# Shaping a minibinder against RsfS

The target is ribosomal silencing factor RsfS from Fructilactobacillus.

Target sequence: MDNQEILQIIVKAADERRAHDIEVLKIENLSVMGRYFVIMDASSERQVKAISNNIIDHLNENHVKIIHLEGKDNAKWILIDLGDVIVHVFTSETREFYNLEKLWADAIVEDISDWITED

Starting binder sequence: MTEAQKIAKDFFENGSKGASKPVIYLVEMIVKAFVKGNDLVETYLEGFEAEIEESPESIKPDLREVYEKLKKAVAQ

This is the structural model for those sequences.
Amino acid sequence: MDNQEILQIIVKAADERRAHDIEVLKIENLSVMGRYFVIMDASSERQVKAISNNIIDHLNENHVKIIHLEGKDNAKWILIDLGDVIVHVFTSETREFYNLEKLWADAIVEDISDWITED
Amino acid sequence: MTEAQKIAKDFFENGSKGASKPVIYLVEMIVKAFVKGNDLVETYLEGFEAEIEESPESIKPDLREVYEKLKKAVAQ
């Protein structure tokens, strides 16, 4: 399964649970960590967990291997490592604090509008 | 070639065992912010310190040593 198919699974699963401001950054050649960051937030730790679990469920259903899953006891930042694709699910406050978009401002922002359900 | 980059390289190769991915990524983010001249260096140092406190007790001293080395290196 190529990275675009994996990104689509993640974005659709996150949107299904109403994750806020889902962004996909192409970080290839800018970081050694991976090729894509998927960044999103939710208003509570409970919602962060719910979004993350739905993403994980859909990844498992599609036989995408999860290399690392990191979560805080308080779930302010859950990280799902798929190798080439790294998913960051933050509480809104934690996303604003780390501001990954500013650090990676040189990254190409992928157009995901076809994967998001408006209304 | 910066001292911060050398500290991060050593950490990734020799000192990251047992560290969570957020800790590992924060080390990269500190160095990247510093090299870019980004105003996020201090923010990421603060985040790294917070993540250390949630790490296993057995690795906290080693992580704190990395924190102090990075803090000194980026203050230059």

All structures and outcomes described here come from computation, and none has been measured in an experiment.

## Helices 2 and 3 around the target's aromatic residues

Would the E54S mutant bind better or worse than the starting design? Neither: it is predicted to bind about the same. E54, on binder helix 3, only grazes target K72 and N74, and serine makes no lasting contact. The salt bridge from binder E51 to target K72 also disappears, which suggests that it contributes little. The starting design remains the template, the best design so far, on which each new mutant is built.

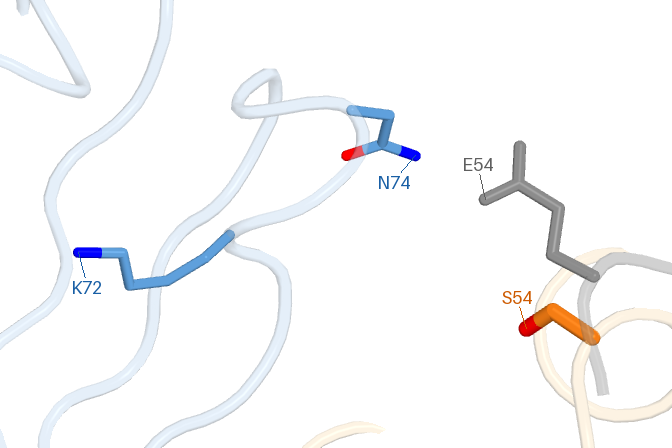
E54S near target K72 and N74, with the old side chain in gray, the new one in orange and target residues in blue. These views use one predicted model apiece and draw its polar contacts as dashes; a bond that most other predictions lack is treated as absent in the text.

What should we expect from L26M? Binding is likely impaired, according to the prediction. On binder helix 2, both leucine and methionine rest against target W77 and Y98. The binder's E51 salt bridge is lost, but that cost nothing apparent in E54S. Perhaps branched leucine fits these aromatic rings better than flexible methionine does.

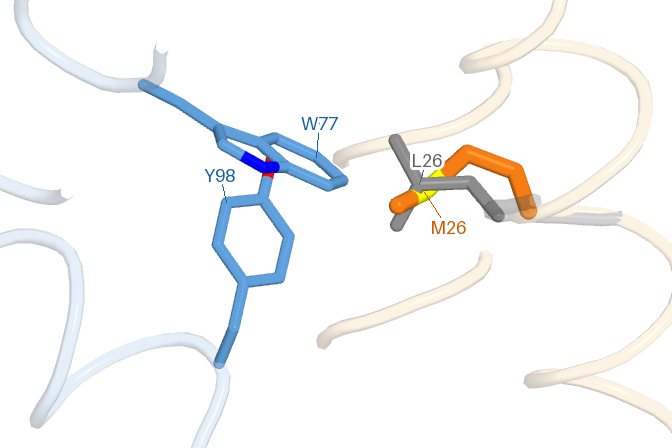
L26M beside target W77 and Y98.

Is E46K an upgrade? No, it is modelled as more of a sidegrade. E46, on binder helix 3, lies against target F97, whereas lysine only brushes the ring. Since reversing the charge and loosening the contact change so little, this position seems peripheral. The template keeps E46.

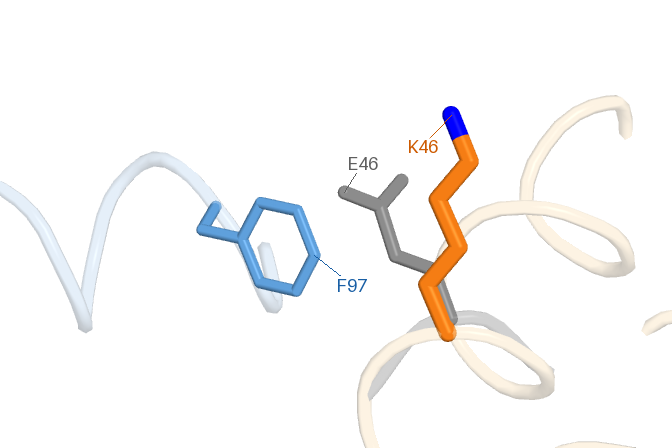
E46K beside target F97.

Should we keep or toss T43M? Toss it, because predicted binding worsens. T43 sits about a turn from E46 on binder helix 3 and also meets target F97. Methionine preserves that contact, so the partner alone does not explain the drop. Its longer side chain may be awkward in a space that suits threonine.

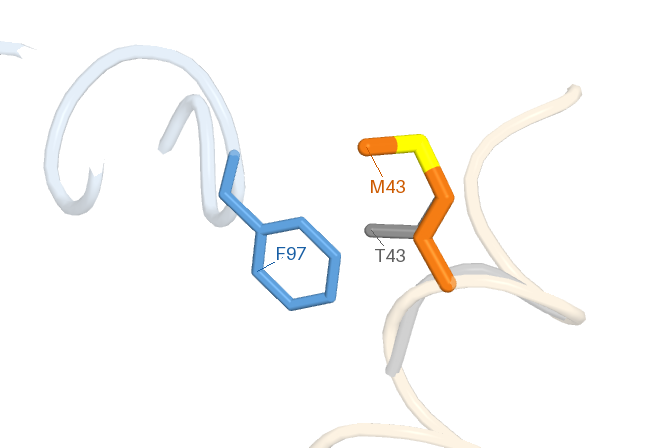
T43M beside target F97.

Is L26K a good idea or a bad one? A bad one, as computed binding drops. Binder L26 nestles against target W77 and Y98, and with lysine there the binder cannot be placed reliably on the target. A plausible reason is the cost of taking a charged group out of water to cover a largely nonpolar surface.

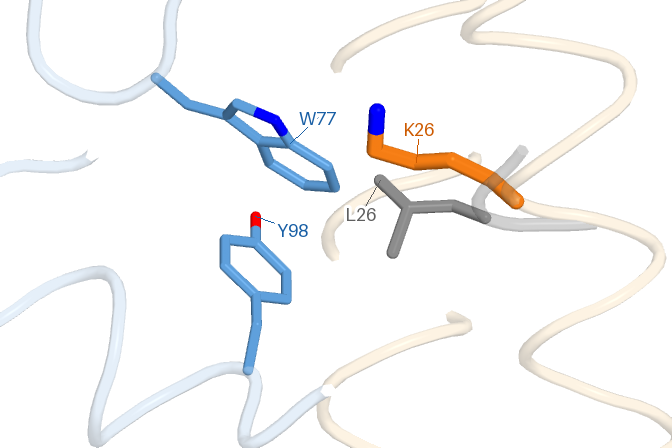
L26K with target W77 and Y98.

Does T43W damage the interface? Yes, binding is predicted to suffer badly. Binder T43 leans on target F97, but the mutant yields no trustworthy arrangement of the complex, so its contacts are unknown. Taken with T43M, this suggests that there is little room for a large side chain here.

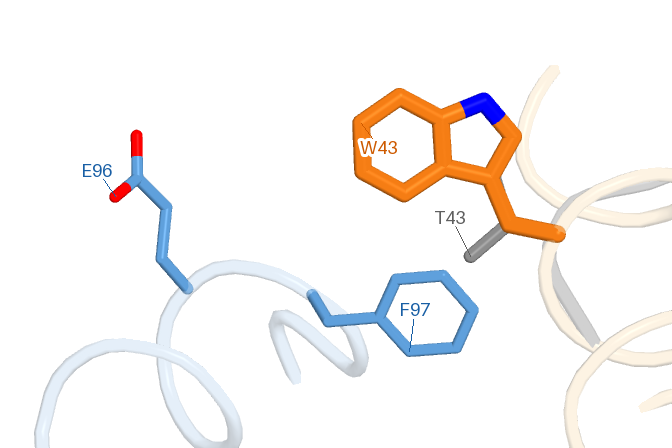
T43W with target E96 and F97.

Would Y44V bind better or worse than the template? Worse, the prediction says. Y44, on binder helix 3, hydrogen-bonds to the backbone of target Y98 and presses against target Y98 and L103. The mutant's binding geometry is uncertain, but valine has neither the reach of the ring nor its hydroxyl, so it probably fills neither role.

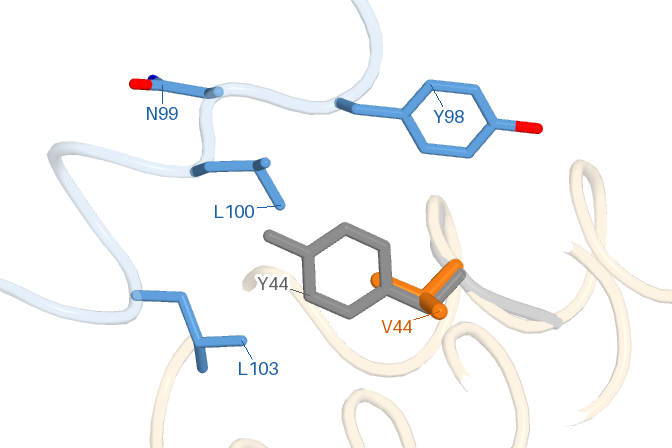
Y44V laid onto the earlier design's pose, with target Y98, N99, L100 and L103.

## Helix 2 and the loop that follows it

How is K21L expected to fare? It likely improves on the template. K21, on binder helix 2, lies across target strand residues H68, E70 and L79 and forms a salt bridge with target D81. Leucine gives up the bridge and retains the packing. This patch may reward a nonpolar side chain more than an ion pair, whose partners must shed water to meet. K21L joins the template.

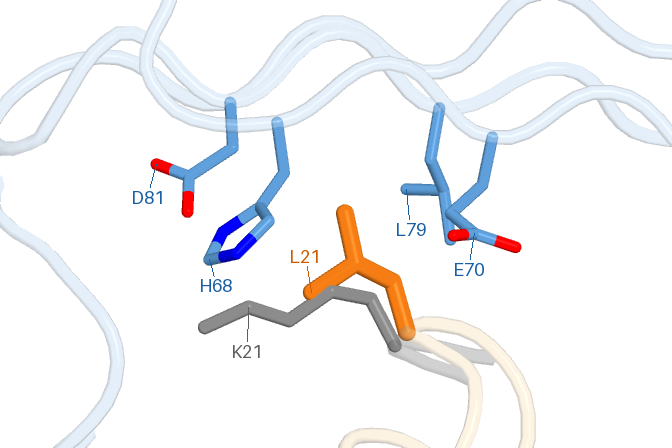
K21L among target H68, E70, L79 and D81.

Does D39P count as an upgrade? No, it is a predicted downgrade. D39, in the binder loop between helices 2 and 3, pairs its negative charge with target K102. Proline finds no stable partner, and a new contact between binder L40 and target N99 does not compensate. The lost salt bridge is a likely cause, although proline may also strain the loop.

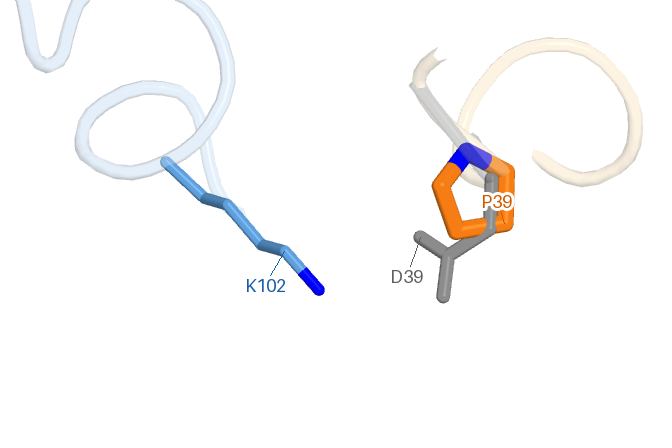
D39P near target K102.

Is E28S one to keep or to toss? Either would do, since modelled binding hardly moves. E28, on binder helix 2, hydrogen-bonds to target S31 and the backbone of V32, and touches target S31, M33 and W104. Serine holds none of these. Binder I24 and Y25 also leave target M33, and binder K32 loses its bond to target L30, while binder M29 gains target W77. The contacts do not explain why so much loss costs so little. E28 stays.

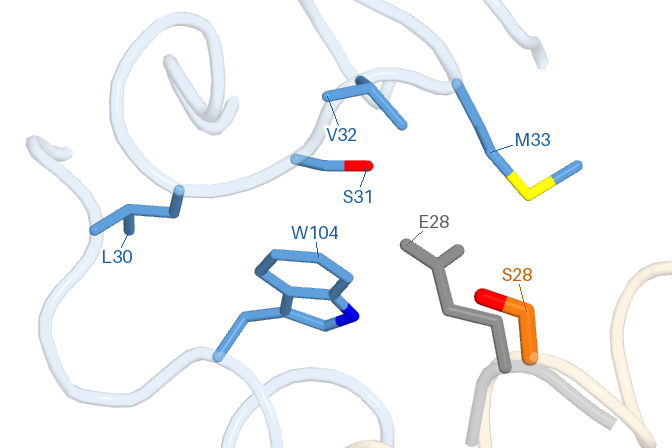
E28S with target L30, S31, V32, M33 and W104.

What about Y25F, good idea or bad? Neither, really: predicted binding holds steady. Y25, on binder helix 2, sits among target M33, F37, L79, I86 and H88. Phenylalanine trades target L79 and I86 for W77, L100 and W104, and neighboring contacts shuffle too. The tyrosine hydroxyl appears to bring no net benefit, and the template is unchanged.

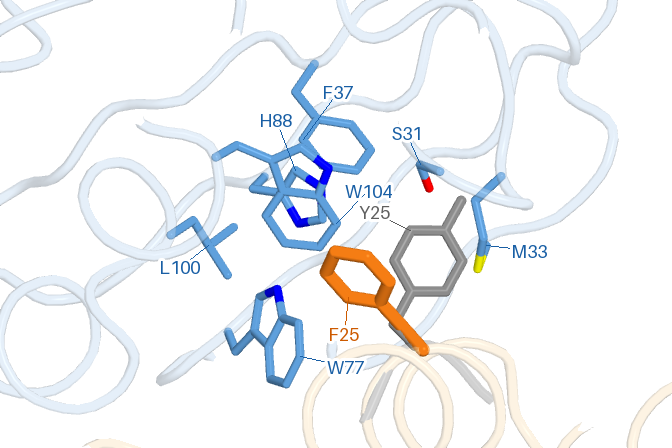
Y25F among target M33, F37, W77, H88, L100 and W104.

Does K32Q harm the interface? No, it is expected to benefit binding. K32, on binder helix 2, rests on target L103 and W104 and hydrogen-bonds to the backbone of target L30. Glutamine keeps the packing without that bond. Elsewhere, binder M29 gains target W77, while binder P22, I24 and E28 give up some packing. A neutral, polar side chain may be easier to seat at this hydrophobic edge than a charged one. K32Q is carried forward with K21L.

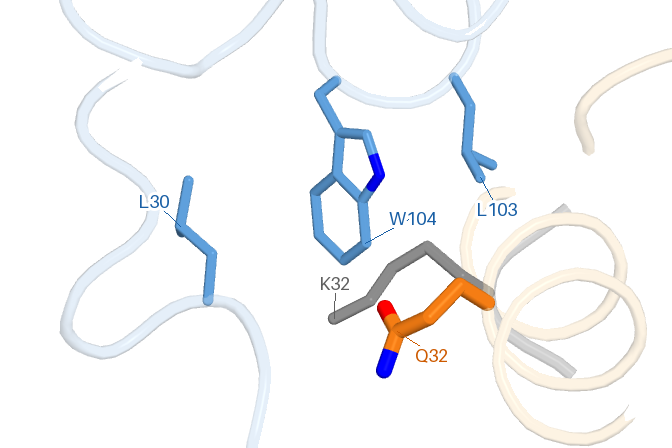
K32Q beside target L30, L103 and W104.

Would Y25H bind better or worse than this template? Far better, by prediction. Binder Y25 now touches target M33, F37 and H88, whereas histidine meets target M33, L79 and I86. Binder I24 also returns to target M33, and binder E28 regains its packing with target S31 and its hydrogen bond to the backbone of target V32. The smaller ring may let helix 2 settle more snugly against this target loop. The template becomes K21L+Y25H+K32Q.

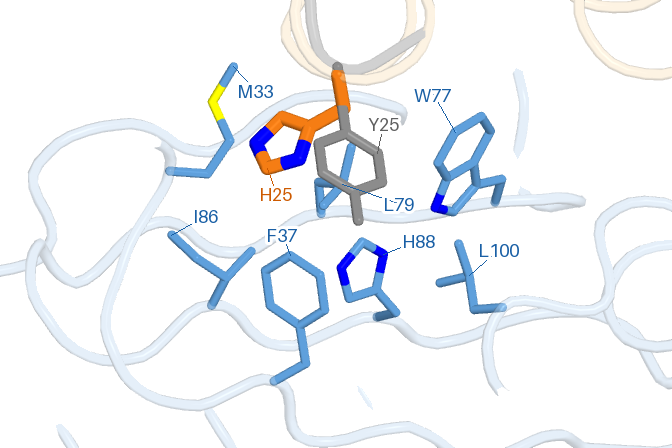
Y25H among target M33, F37, L79, I86 and H88.

What is the outlook for I24K? Predicted binding is weaker than the template's. I24, on binder helix 2, makes a hydrophobic contact with target M33, which lysine scarcely reaches. Binder H25 picks up target F37, but that apparently cannot replace a branched, nonpolar neighbor for the methionine.

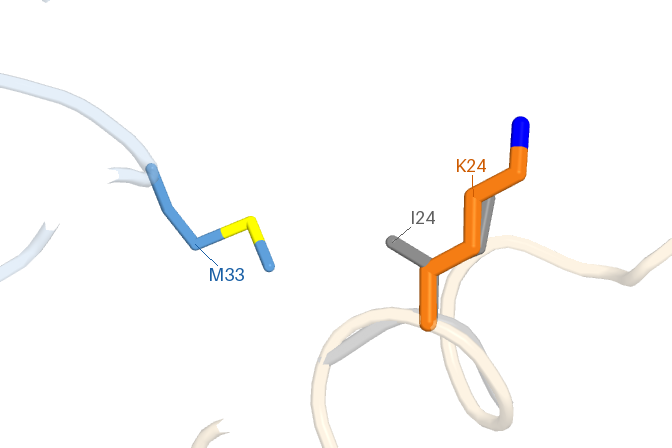
I24K beside target M33.

## Along the target's F97 to W104 stretch

Is T43W an upgrade on the current template? No, it is computed to be a downgrade. This time the complex can be modelled, with tryptophan lying against target F97 as threonine does, and binder H25 gaining target F37. Offering the target an aromatic partner is evidently not enough, and excess bulk remains a reasonable explanation.

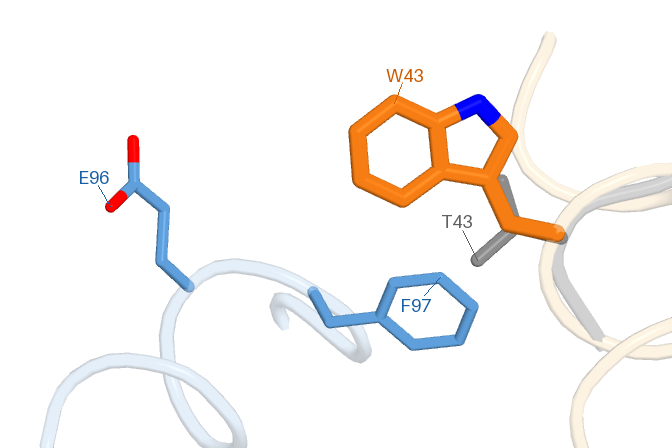
T43W beside target E96 and F97.

Keep or toss N38L? Either, as predicted binding is essentially unaffected. N38, in the binder loop after helix 2, only skims target K102 and L103, while leucine settles against both. The added contact brings no evident gain, perhaps because it lies at the rim of the site. The template retains N38.

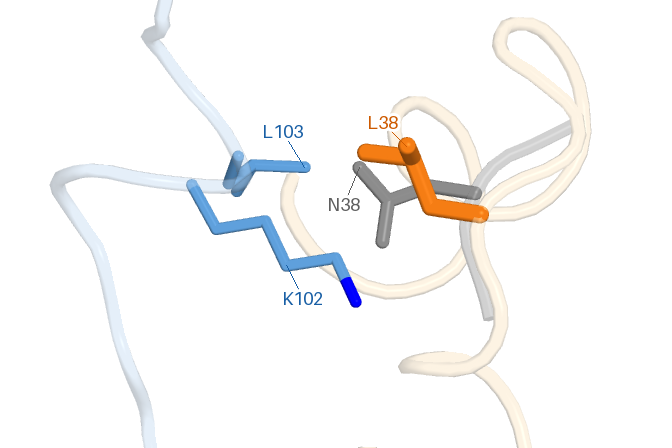
N38L beside target K102 and L103.

Is Q32F a good or a bad idea for binding? A bad one, since modelled affinity falls. Phenylalanine contacts target L103 and W104 just as glutamine does, but binder K36 loses its hydrogen bond to the backbone of target L103. The rigid ring may nudge this end of helix 2 out of place, which slimmer lysine and glutamine would avoid.

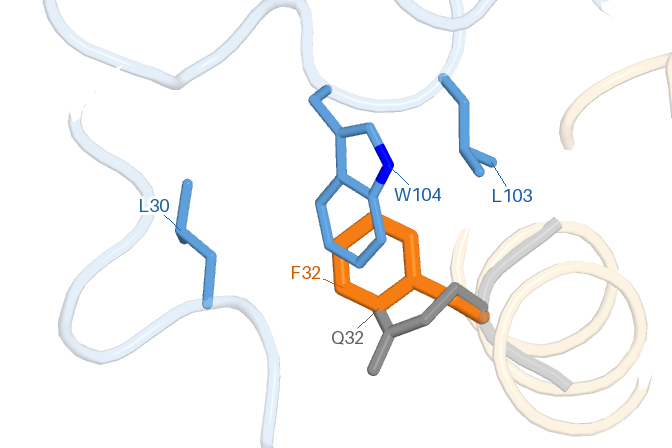
Q32F with target L30, L103 and W104.

## Around the target's M33

Would F12W weaken the interface? No, binding is expected to hold. F12 reaches from binder helix 1 to target M33, and tryptophan extends the contact to target V32. There seems to be room for the larger ring but no reward for it, so F12 stays.

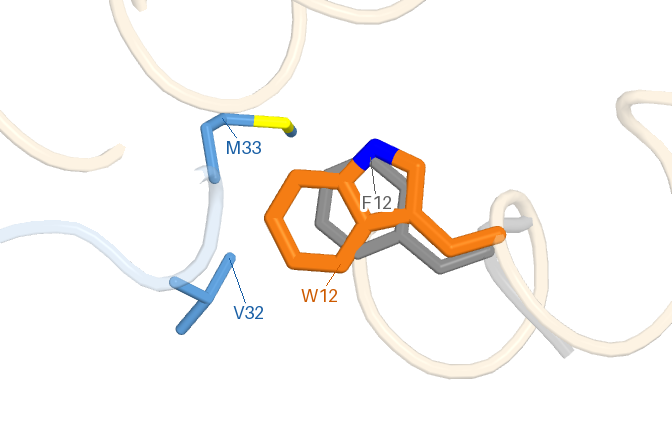
F12W beside target V32 and M33.

Would H25M bind better or worse than the template? It is predicted to bind worse. Methionine keeps histidine's contacts with target M33 and L79 and exchanges target I86 for F37 and H88. Binder P22, E28 and M29 gain contacts, but binder F12 and E28 come away from target M33, and binder L21 from target H68. A flexible chain may position the helix less well than a compact, polar ring.

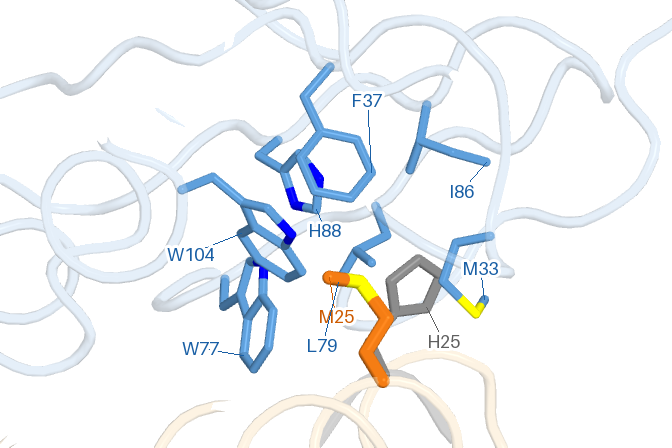
H25M among target M33, F37, L79, I86 and H88.

## The interface as a whole

The best design of the series is K21L+Y25H+K32Q. It is predicted to bind far better than the starting design, and its interface is modelled with confidence.

Final binder sequence: MTEAQKIAKDFFENGSKGASLPVIHLVEMIVQAFVKGNDLVETYLEGFEAEIEESPESIKPDLREVYEKLKKAVAQ

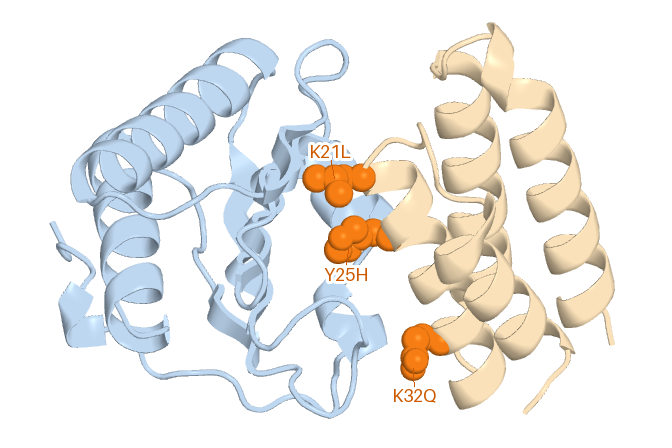
The final complex, with the target in pale blue, the binder in pale orange and the side chains of K21L+Y25H+K32Q as orange spheres.

The predictions favor a binder that lays helix 2 across the target's largely hydrophobic strands and neighboring loop. They prefer leucine to lysine at binder position 21, over target H68 and L79, and leucine at 26, against target W77 and Y98. Near target M33, they favor nonpolar isoleucine at 24 and compact histidine at 25, the substitution with the largest predicted gain. At 32, beside target L103 and W104, neutral glutamine does better than lysine or phenylalanine.

Beyond helix 2, they favor an acidic residue at binder position 39 for target K102, small threonine at 43 against target F97, and tyrosine at 44 to combine packing with a hydrogen bond to the backbone of target Y98. The bond from binder K36 to the backbone of target L103 may also be worth protecting.

They disfavor lysine at binder positions 24 and 26, methionine in place of H25 or L26, bulk at 43, proline at 39 and valine at 44. The substitutions tried at 12, 28, 38, 46 and 54 change little. Against this target, a side chain of suitable size and polarity appears to matter more than one that simply adds contacts.